Mutating an antibody Fv against a Streptococcus suis sensor histidine kinase

The target was a sensor histidine kinase from Streptococcus suis: PAVKSLLSSKMLEAQKKGIAISVEVDAEIEPPDLELIEFITILSILLDNAIDAAEQCTNGNIVFAYFQEDDRKIVVVENTTVEDKVSTSHIFEYGHSTKGDNRGIGLANVKAILDSYPKFSISTNSNNHRFVQELVFIDEG

The starting Fv, with heavy (HC) and light (LC) chains each numbered sequentially: VH: QVQLVQSGAEVKKPGASVKVSCKASGYWFYNILIHWVRQAPGQGLEWMGYINIDTGETKYNEKFRGKATMTSDTSASTAYMELSSLRSDDTAVYYCARVRLPSRFFLYWGQGTTVTVSS VL: DIVMTQSPSTLSASVGDRVTITCKASQDIDSYLAWYQQKPGKAPKLLISDASRLQSGVPSRFSGSGSGTEFTLTISSLQPDDFATYFCQQAYDYPWTFGQGTKLEIK

The two are predicted to dock like this:
Amino acid sequence: PAVKSLLSSKMLEAQKKGIAISVEVDAEIEPPDLELIEFITILSILLDNAIDAAEQCTNGNIVFAYFQEDDRKIVVVENTTVEDKVSTSHIFEYGHSTKGDNRGIGLANVKAILDSYPKFSISTNSNNHRFVQELVFIDEG
Amino acid sequence: QVQLVQSGAEVKKPGASVKVSCKASGYWFYNILIHWVRQAPGQGLEWMGYINIDTGETKYNEKFRGKATMTSDTSASTAYMELSSLRSDDTAVYYCARVRLPSRFFLYWGQGTTVTVSS
Amino acid sequence: DIVMTQSPSTLSASVGDRVTITCKASQDIDSYLAWYQQKPGKAPKLLISDASRLQSGVPSRFSGSGSGTEFTLTISSLQPDDFATYFCQQAYDYPWTFGQGTKLEIK
Repeated sequence: PAVKSLLSSKMLEAQKKGIAISVEVDAEIEPPDLELIEFITILSILLDNAIDAAEQCTNGNIVFAYFQEDDRKIVVVENTTVEDKVSTSHIFEYGHSTKGDNRGIGLANVKAILDSYPKFSISTNSNNHRFVQELVFIDEG
Repeated sequence: QVQLVQSGAEVKKPGASVKVSCKASGYWFYNILIHWVRQAPGQGLEWMGYINIDTGETKYNEKFRGKATMTSDTSASTAYMELSSLRSDDTAVYYCARVRLPSRFFLYWGQGTTVTVSS
Repeated sequence: DIVMTQSPSTLSASVGDRVTITCKASQDIDSYLAWYQQKPGKAPKLLISDASRLQSGVPSRFSGSGSGTEFTLTISSLQPDDFATYFCQQAYDYPWTFGQGTKLEIK
């Protein structure tokens, strides 16, 4: 419910900005074992960053996928970028911003949240004018 | 439990047309492509094209342009493919298929719809 | 159109054998290649995506390798369930195309 509400809001924002957005969420997927507010914060930050970057592109595109494979719950946020490859070395550092926005604290907050959970992780890949962030949540057994 | 459920088998005479349906369920999704793949008896697989179920945007393999017409019903989460002016060499199994984003490869397949064209 | 050529067209093998199926693209397709398994009367099943990524639920005896124009699917120790037809498919450029198939039969 909260995730669907967030996604609906971000989809509307993207559409108003001329960004094509594709969404795929498995039916009946349970949220990961973390505080709901933390999960929503992570998703909001990733989606806002995706919108900001895709907005710079002529035919900006965003993909959001949330699904489960075995014991792993996976979120993928992919967006187009003007750059062929975005440097990923320092994107989680406080103060970093790729857009001239002086906020620069979003991805650092995501990293801080995920670092408090031993089996949650984020990976980032960029090439071919694509920026992909993959969250993996493995609940505590 | 993502499912693509296709309409049942059809037997048609040459010159007729047929409309195959593919209903997508098990996901909350938006702006998703449904692809169509054909397989003639004893033969390999041929990609026919796709339709965006939400916008109606299509892309056809030029081999099938004019033969196949893809449409959708967004509210029913259903894609359709109509084959016109059927000939015996249109006899095949017609699959709908879908990728798992952001992959480009078909993780989800319908059960297939056999279309038999015989005089 | 990008032509995908599989070899061999038919492969006879015994349970326990190591088998290799190859797929050659008529042009460089990077790693945009998948392998599917299909049994009679069934839809294809995705085994390998992006040339080498094993799909969830697919036994680890399956592996894929290659990039550019030449790709291989390997089954390290053949099981009775593996007798089927295998297809490669490129998703580098439209129209997406499949190899003609390799039928793996019991020797």

All structures and binding outcomes here were predicted by computation, and none was measured.

HC W28->G + HC P102->Y came out behind the starting sequence in the prediction. The tryptophan had rested against target K4, L7, V23 and V25, whereas glycine kept only the backbone hydrogen bond to V25. Neighboring HC Y27 also lost hold of target E24. Tyrosine at HC 102 met target V76 as proline had, so lost packing at HC 28 was a plausible cause, though either mutation could have contributed.

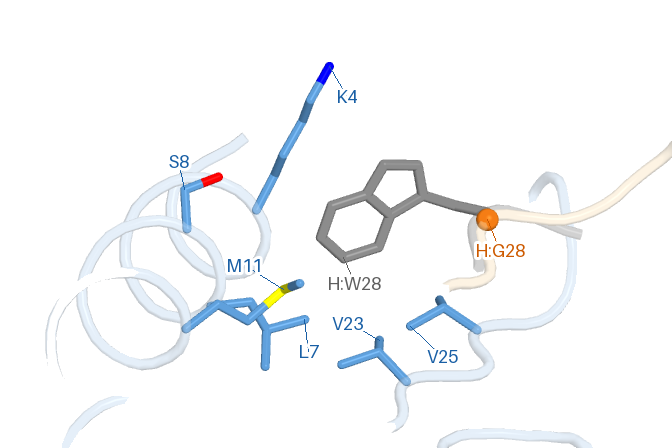
HC W28->G near target K4, L7, M11, V23 and V25, with the old side chain gray, the new one orange and target residues blue. Throughout, dashed lines are the polar contacts of just the one model drawn; only those that persist from model to model count as bonds in the text.

HC I34->M + LC S31->N came out about level, leaving the start as the parent sequence. Neither position made steady contact with the target before or after. HC Y27 lost its hydrogen bonds to target E24 and D26 at no evident cost.

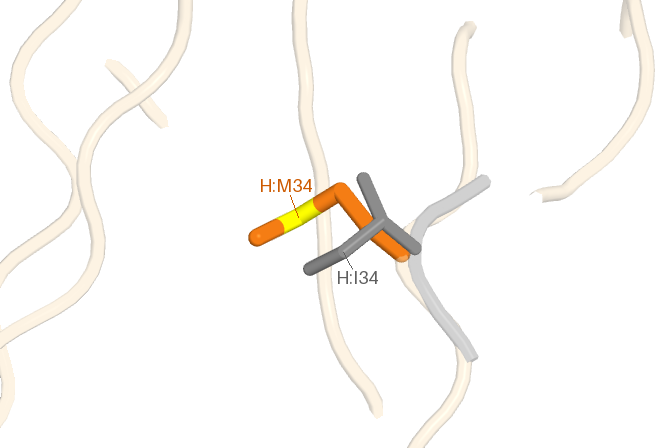
HC I34->M, with no target residue close enough to draw.

With HC V99->T + LC S56->M, the prediction was again essentially unchanged, and neither mutation was kept. HC 99 only grazed target E24 in either form. Methionine at LC 56 gave up serine's hydrogen bond to target D70 but lay against both E69 and D70, suggesting that the hydroxyl was dispensable.

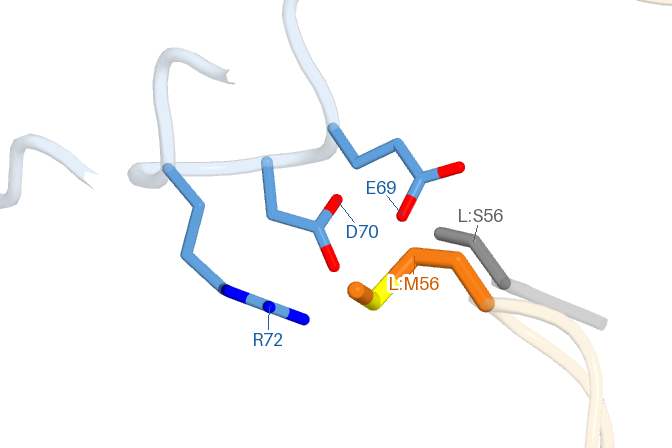
LC S56->M beside target E69, D70 and R72.

HC R98->P + LC R53->Q fell far behind the parent sequence. HC R98 had formed a salt bridge with target E24, while LC R53 had no steady partner. The variant could not be placed reliably on the target, so its contacts were unknown. Proline restricts the backbone and may have distorted the base of CDR-H3, but it was not tested alone.

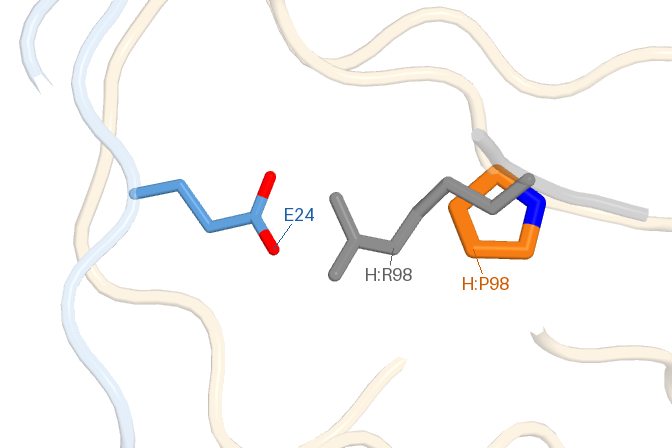
HC R98->P near target E24, with the variant laid onto the pose of the parent sequence.

HC Y27->H + HC I53->P came out ahead in the prediction and became the parent sequence. Histidine preserved the hydrogen bonds to target E24 and D26 and spread its packing from E24 across V25, D26 and A27. HC F29 and HC I32 also settled against target E24, although HC G26 lost its backbone bond to target A27. The smaller polar ring may have fitted this acidic stretch more closely. HC 53 made no steady contact in either form, but an effect of proline on loop shape could not be excluded.

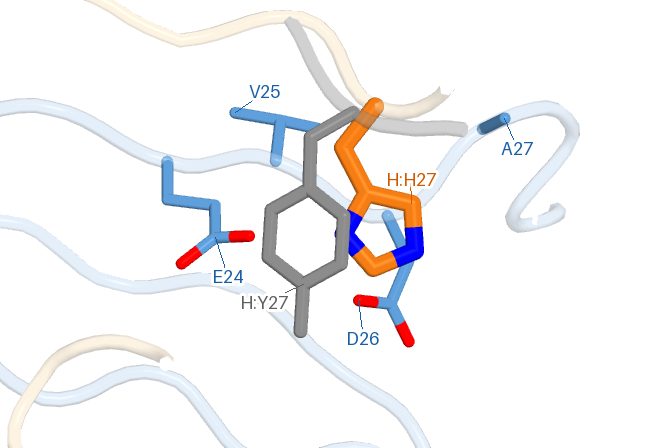
HC Y27->H alongside target E24, V25, D26 and A27.

The prediction put HC W28->K + HC Y108->V far behind, with no dependable binding arrangement. In the parent sequence, the tryptophan lay against target K4, L7, M11, V23 and V25, while HC Y108 merely brushed target E24. A positive charge would probably suit that largely nonpolar patch poorly, especially beside target K4, although the valine may have shared the blame.

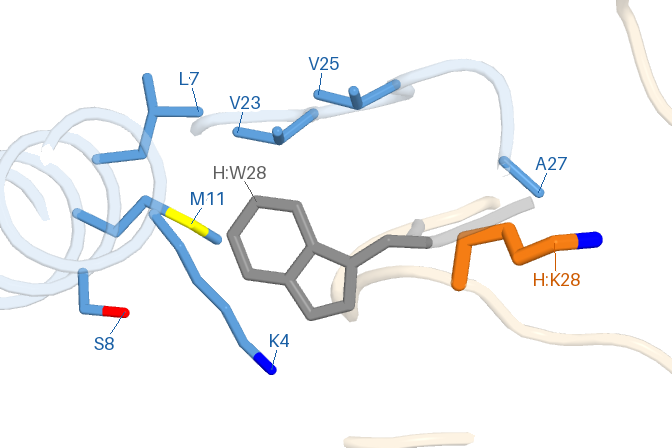
HC W28->K among target K4, L7, M11, V23 and V25.

HC W28->F alone finished about even with the parent sequence and was not adopted. Phenylalanine retained packing with target V23 and V25 and the backbone bond to V25, but no longer reached K4, L7 or M11. A smaller hydrophobic ring therefore seemed sufficient.

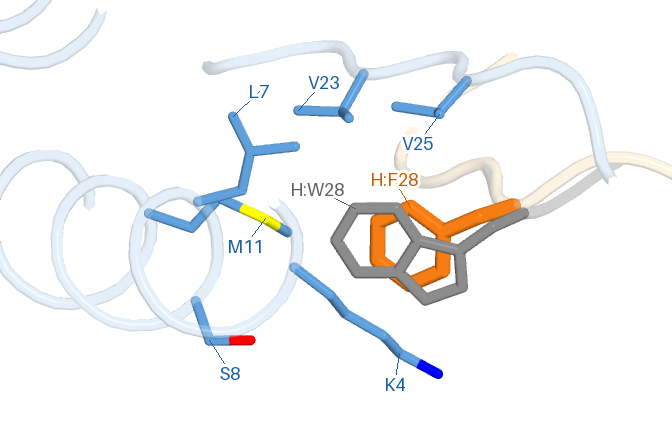
HC W28->F among target K4, L7, M11, V23 and V25.

HC R100->K + HC L101->F came out far behind. At HC 100, arginine's salt bridge to target E69 gave way to a lysine bridge to target D26 and contact with F67. At HC 101, phenylalanine still touched target S22 and V63, but lost leucine's packing with V23 and E24 and the hydrogen bond from its backbone to E24. The bulkier ring may have shifted CDR-H3 off the target strand, though the two mutations were not separated.

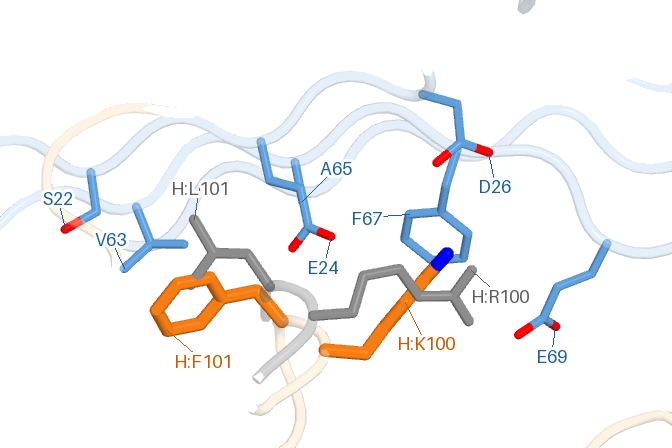
HC R100->K + HC L101->F near target S22, E24, D26, V63, F67 and E69.

LC R53->N made little difference to the prediction, and arginine stayed. In this parent sequence it formed a salt bridge with target E69, whereas asparagine found no steady partner. The bridge apparently added little, as is common for charge pairs that compete with water.

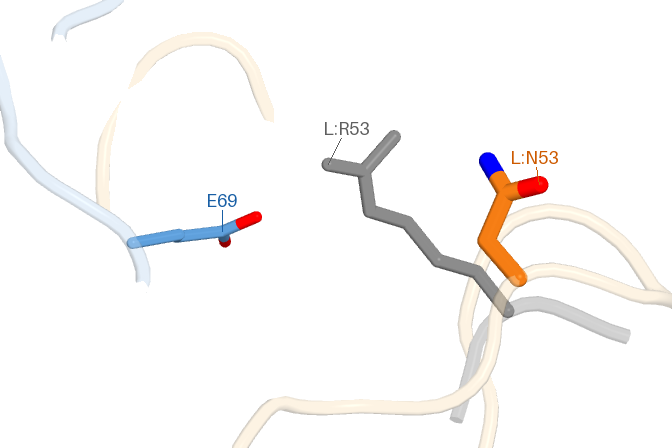
LC R53->N near target E69.

HC L33->A also came out level and was set aside. Neither leucine nor alanine engaged the target steadily, and the loss of contact between HC H27 and target A27 carried no apparent penalty.

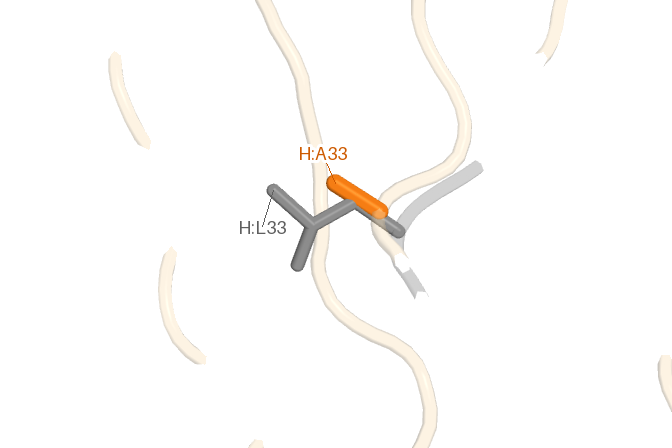
HC L33->A, with no target residue near enough to show.

HC Y30->F + HC P102->A landed behind the parent sequence. Phenylalanine kept the contact with target M11 and the backbone bond to V23, but without a hydroxyl it lost the hydrogen bond to Q15. Alanine at HC 102 touched target V76 but no longer F67, and HC H27, F29 and N31 each shed some packing. The missing hydroxyl, a more flexible CDR-H3, or both could have explained the setback.

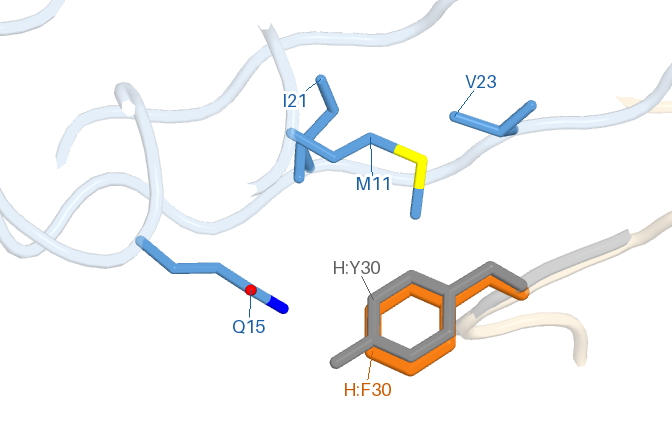
HC Y30->F beside target M11, Q15, I21 and V23.

For HC W28->M + HC F29->M, the prediction was roughly a tie, and the parent sequence stood. Methionine at HC 28 retained contact with target K4 and V25, including the backbone bond. HC 29 left target E24 and only skimmed V23, and HC I32 also came away from E24. Even a nonaromatic hydrophobic side chain thus appeared acceptable at HC 28.

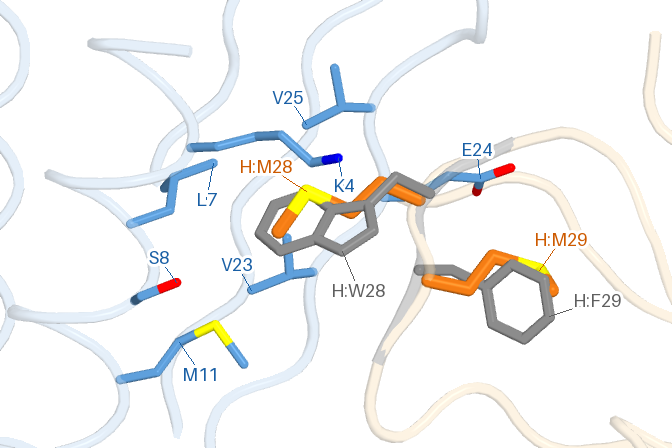
HC W28->M + HC F29->M near target K4, L7, M11, V23, E24 and V25.

HC I32->V came out ahead and was carried forward. Isoleucine had pressed against target E24, while the shorter valine made only glancing contact with S22 and V23. HC Y108 gained a hydrogen bond to target E24, and HC G26 recovered its backbone bond to target A27. Meanwhile, HC R98 lost its salt bridge to target E24 and HC H27 its hydrogen bond to target D26. Trimming the side chain may have let its neighbors settle more favorably, even at the price of a charge pair.

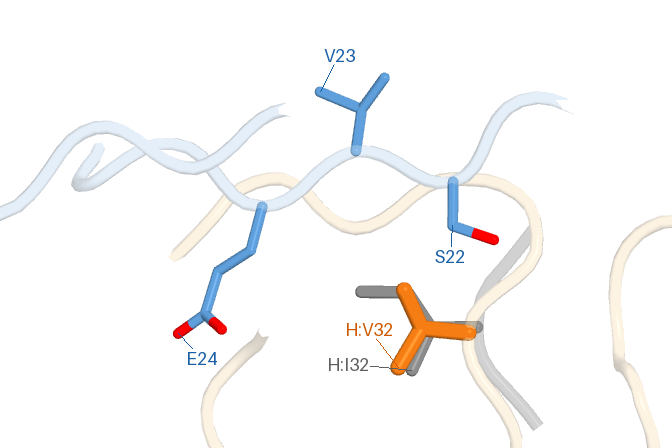
HC I32->V beside target S22, V23 and E24.

HC L33->P + HC L107->R moved far ahead in the prediction, and both mutations entered the parent sequence. Neither position had steady target contact before or after. Elsewhere, LC R53 gained a salt bridge to target E134, and HC W28 lost contact with target K4. These changes did not readily explain so large a gain. Altered loop shape was one possibility, and neither mutation could be credited alone.

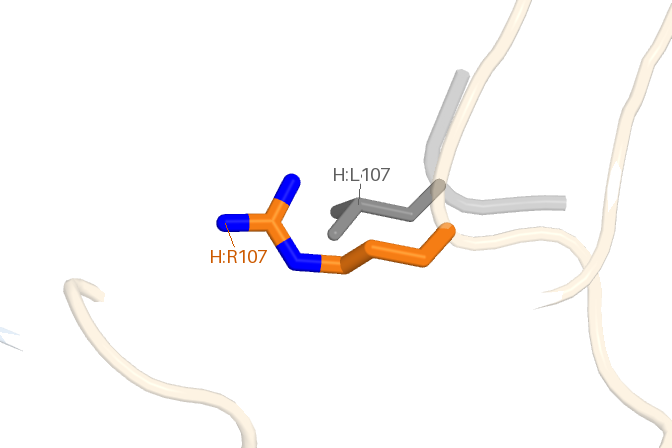
HC L107->R, with no target residue close enough to appear.

HC W28->D + HC P102->Q came out far behind that parent sequence. Aspartate kept the backbone bond to target V25 but exchanged packing against it for a salt bridge to K4. Glutamine stayed against target V76 and added a hydrogen bond to E78. The new polar contacts probably failed to repay the cost of placing a charge on a nonpolar patch, losing proline's rigidity, or both.

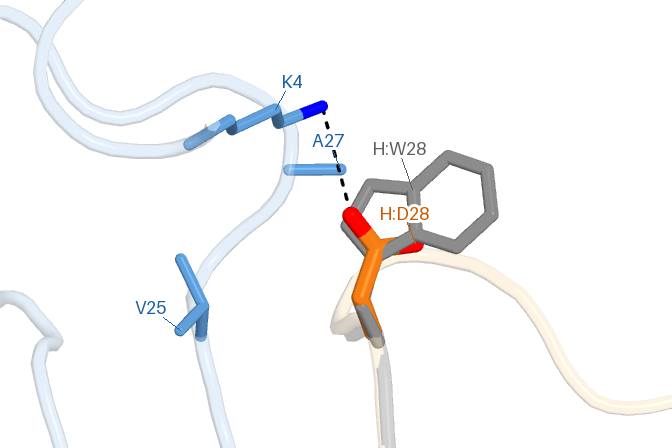
HC W28->D near target K4, V25 and A27.

The best design carried HC Y27->H + HC I32->V + HC L33->P + HC I53->P + HC L107->R. It came out far ahead of the start in the prediction, with a confidently modelled interface.

Its sequence was: VH: QVQLVQSGAEVKKPGASVKVSCKASGHWFYNVPIHWVRQAPGQGLEWMGYINPDTGETKYNEKFRGKATMTSDTSASTAYMELSSLRSDDTAVYYCARVRLPSRFFRYWGQGTTVTVSS VL: DIVMTQSPSTLSASVGDRVTITCKASQDIDSYLAWYQQKPGKAPKLLISDASRLQSGVPSRFSGSGSGTEFTLTISSLQPDDFATYFCQQAYDYPWTFGQGTKLEIK

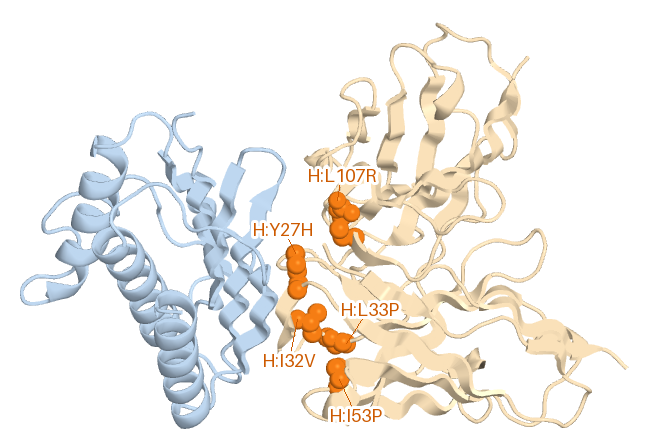
The whole final complex, with the target pale blue, the binder pale orange and side chains that differ from the start as orange spheres.

Overall, the predictions favored a binder that laid CDR-H1 along the target strand from I21 to D26, with backbone bonds from HC 28 to target V25 and from HC 30 to target V23. HC 28 did best with a sizeable hydrophobic side chain, whether tryptophan, phenylalanine or methionine. The favored loop also had histidine at HC 27 against target E24 to D26, tyrosine at HC 30 bonding to target Q15, and valine rather than isoleucine at HC 32. HC N31, which was never varied, bonded to target I21 and S22.

In CDR-H3, the predictions favored retaining HC R100 by target F67 and E69, HC L101 against the strand and target V63, HC P102 on target V76, and HC Y108 bonding to target E24. HC P33 and HC R107 helped as a pair without steady contacts of their own, while LC 53 and LC 56 tolerated substitution in earlier parent sequences. The changes to avoid, all inferred from paired mutations, were glycine or a charge at HC 28, loss of the hydroxyl at HC 30, proline at HC 98, lysine with phenylalanine at HC 100 and 101, and replacement of HC P102.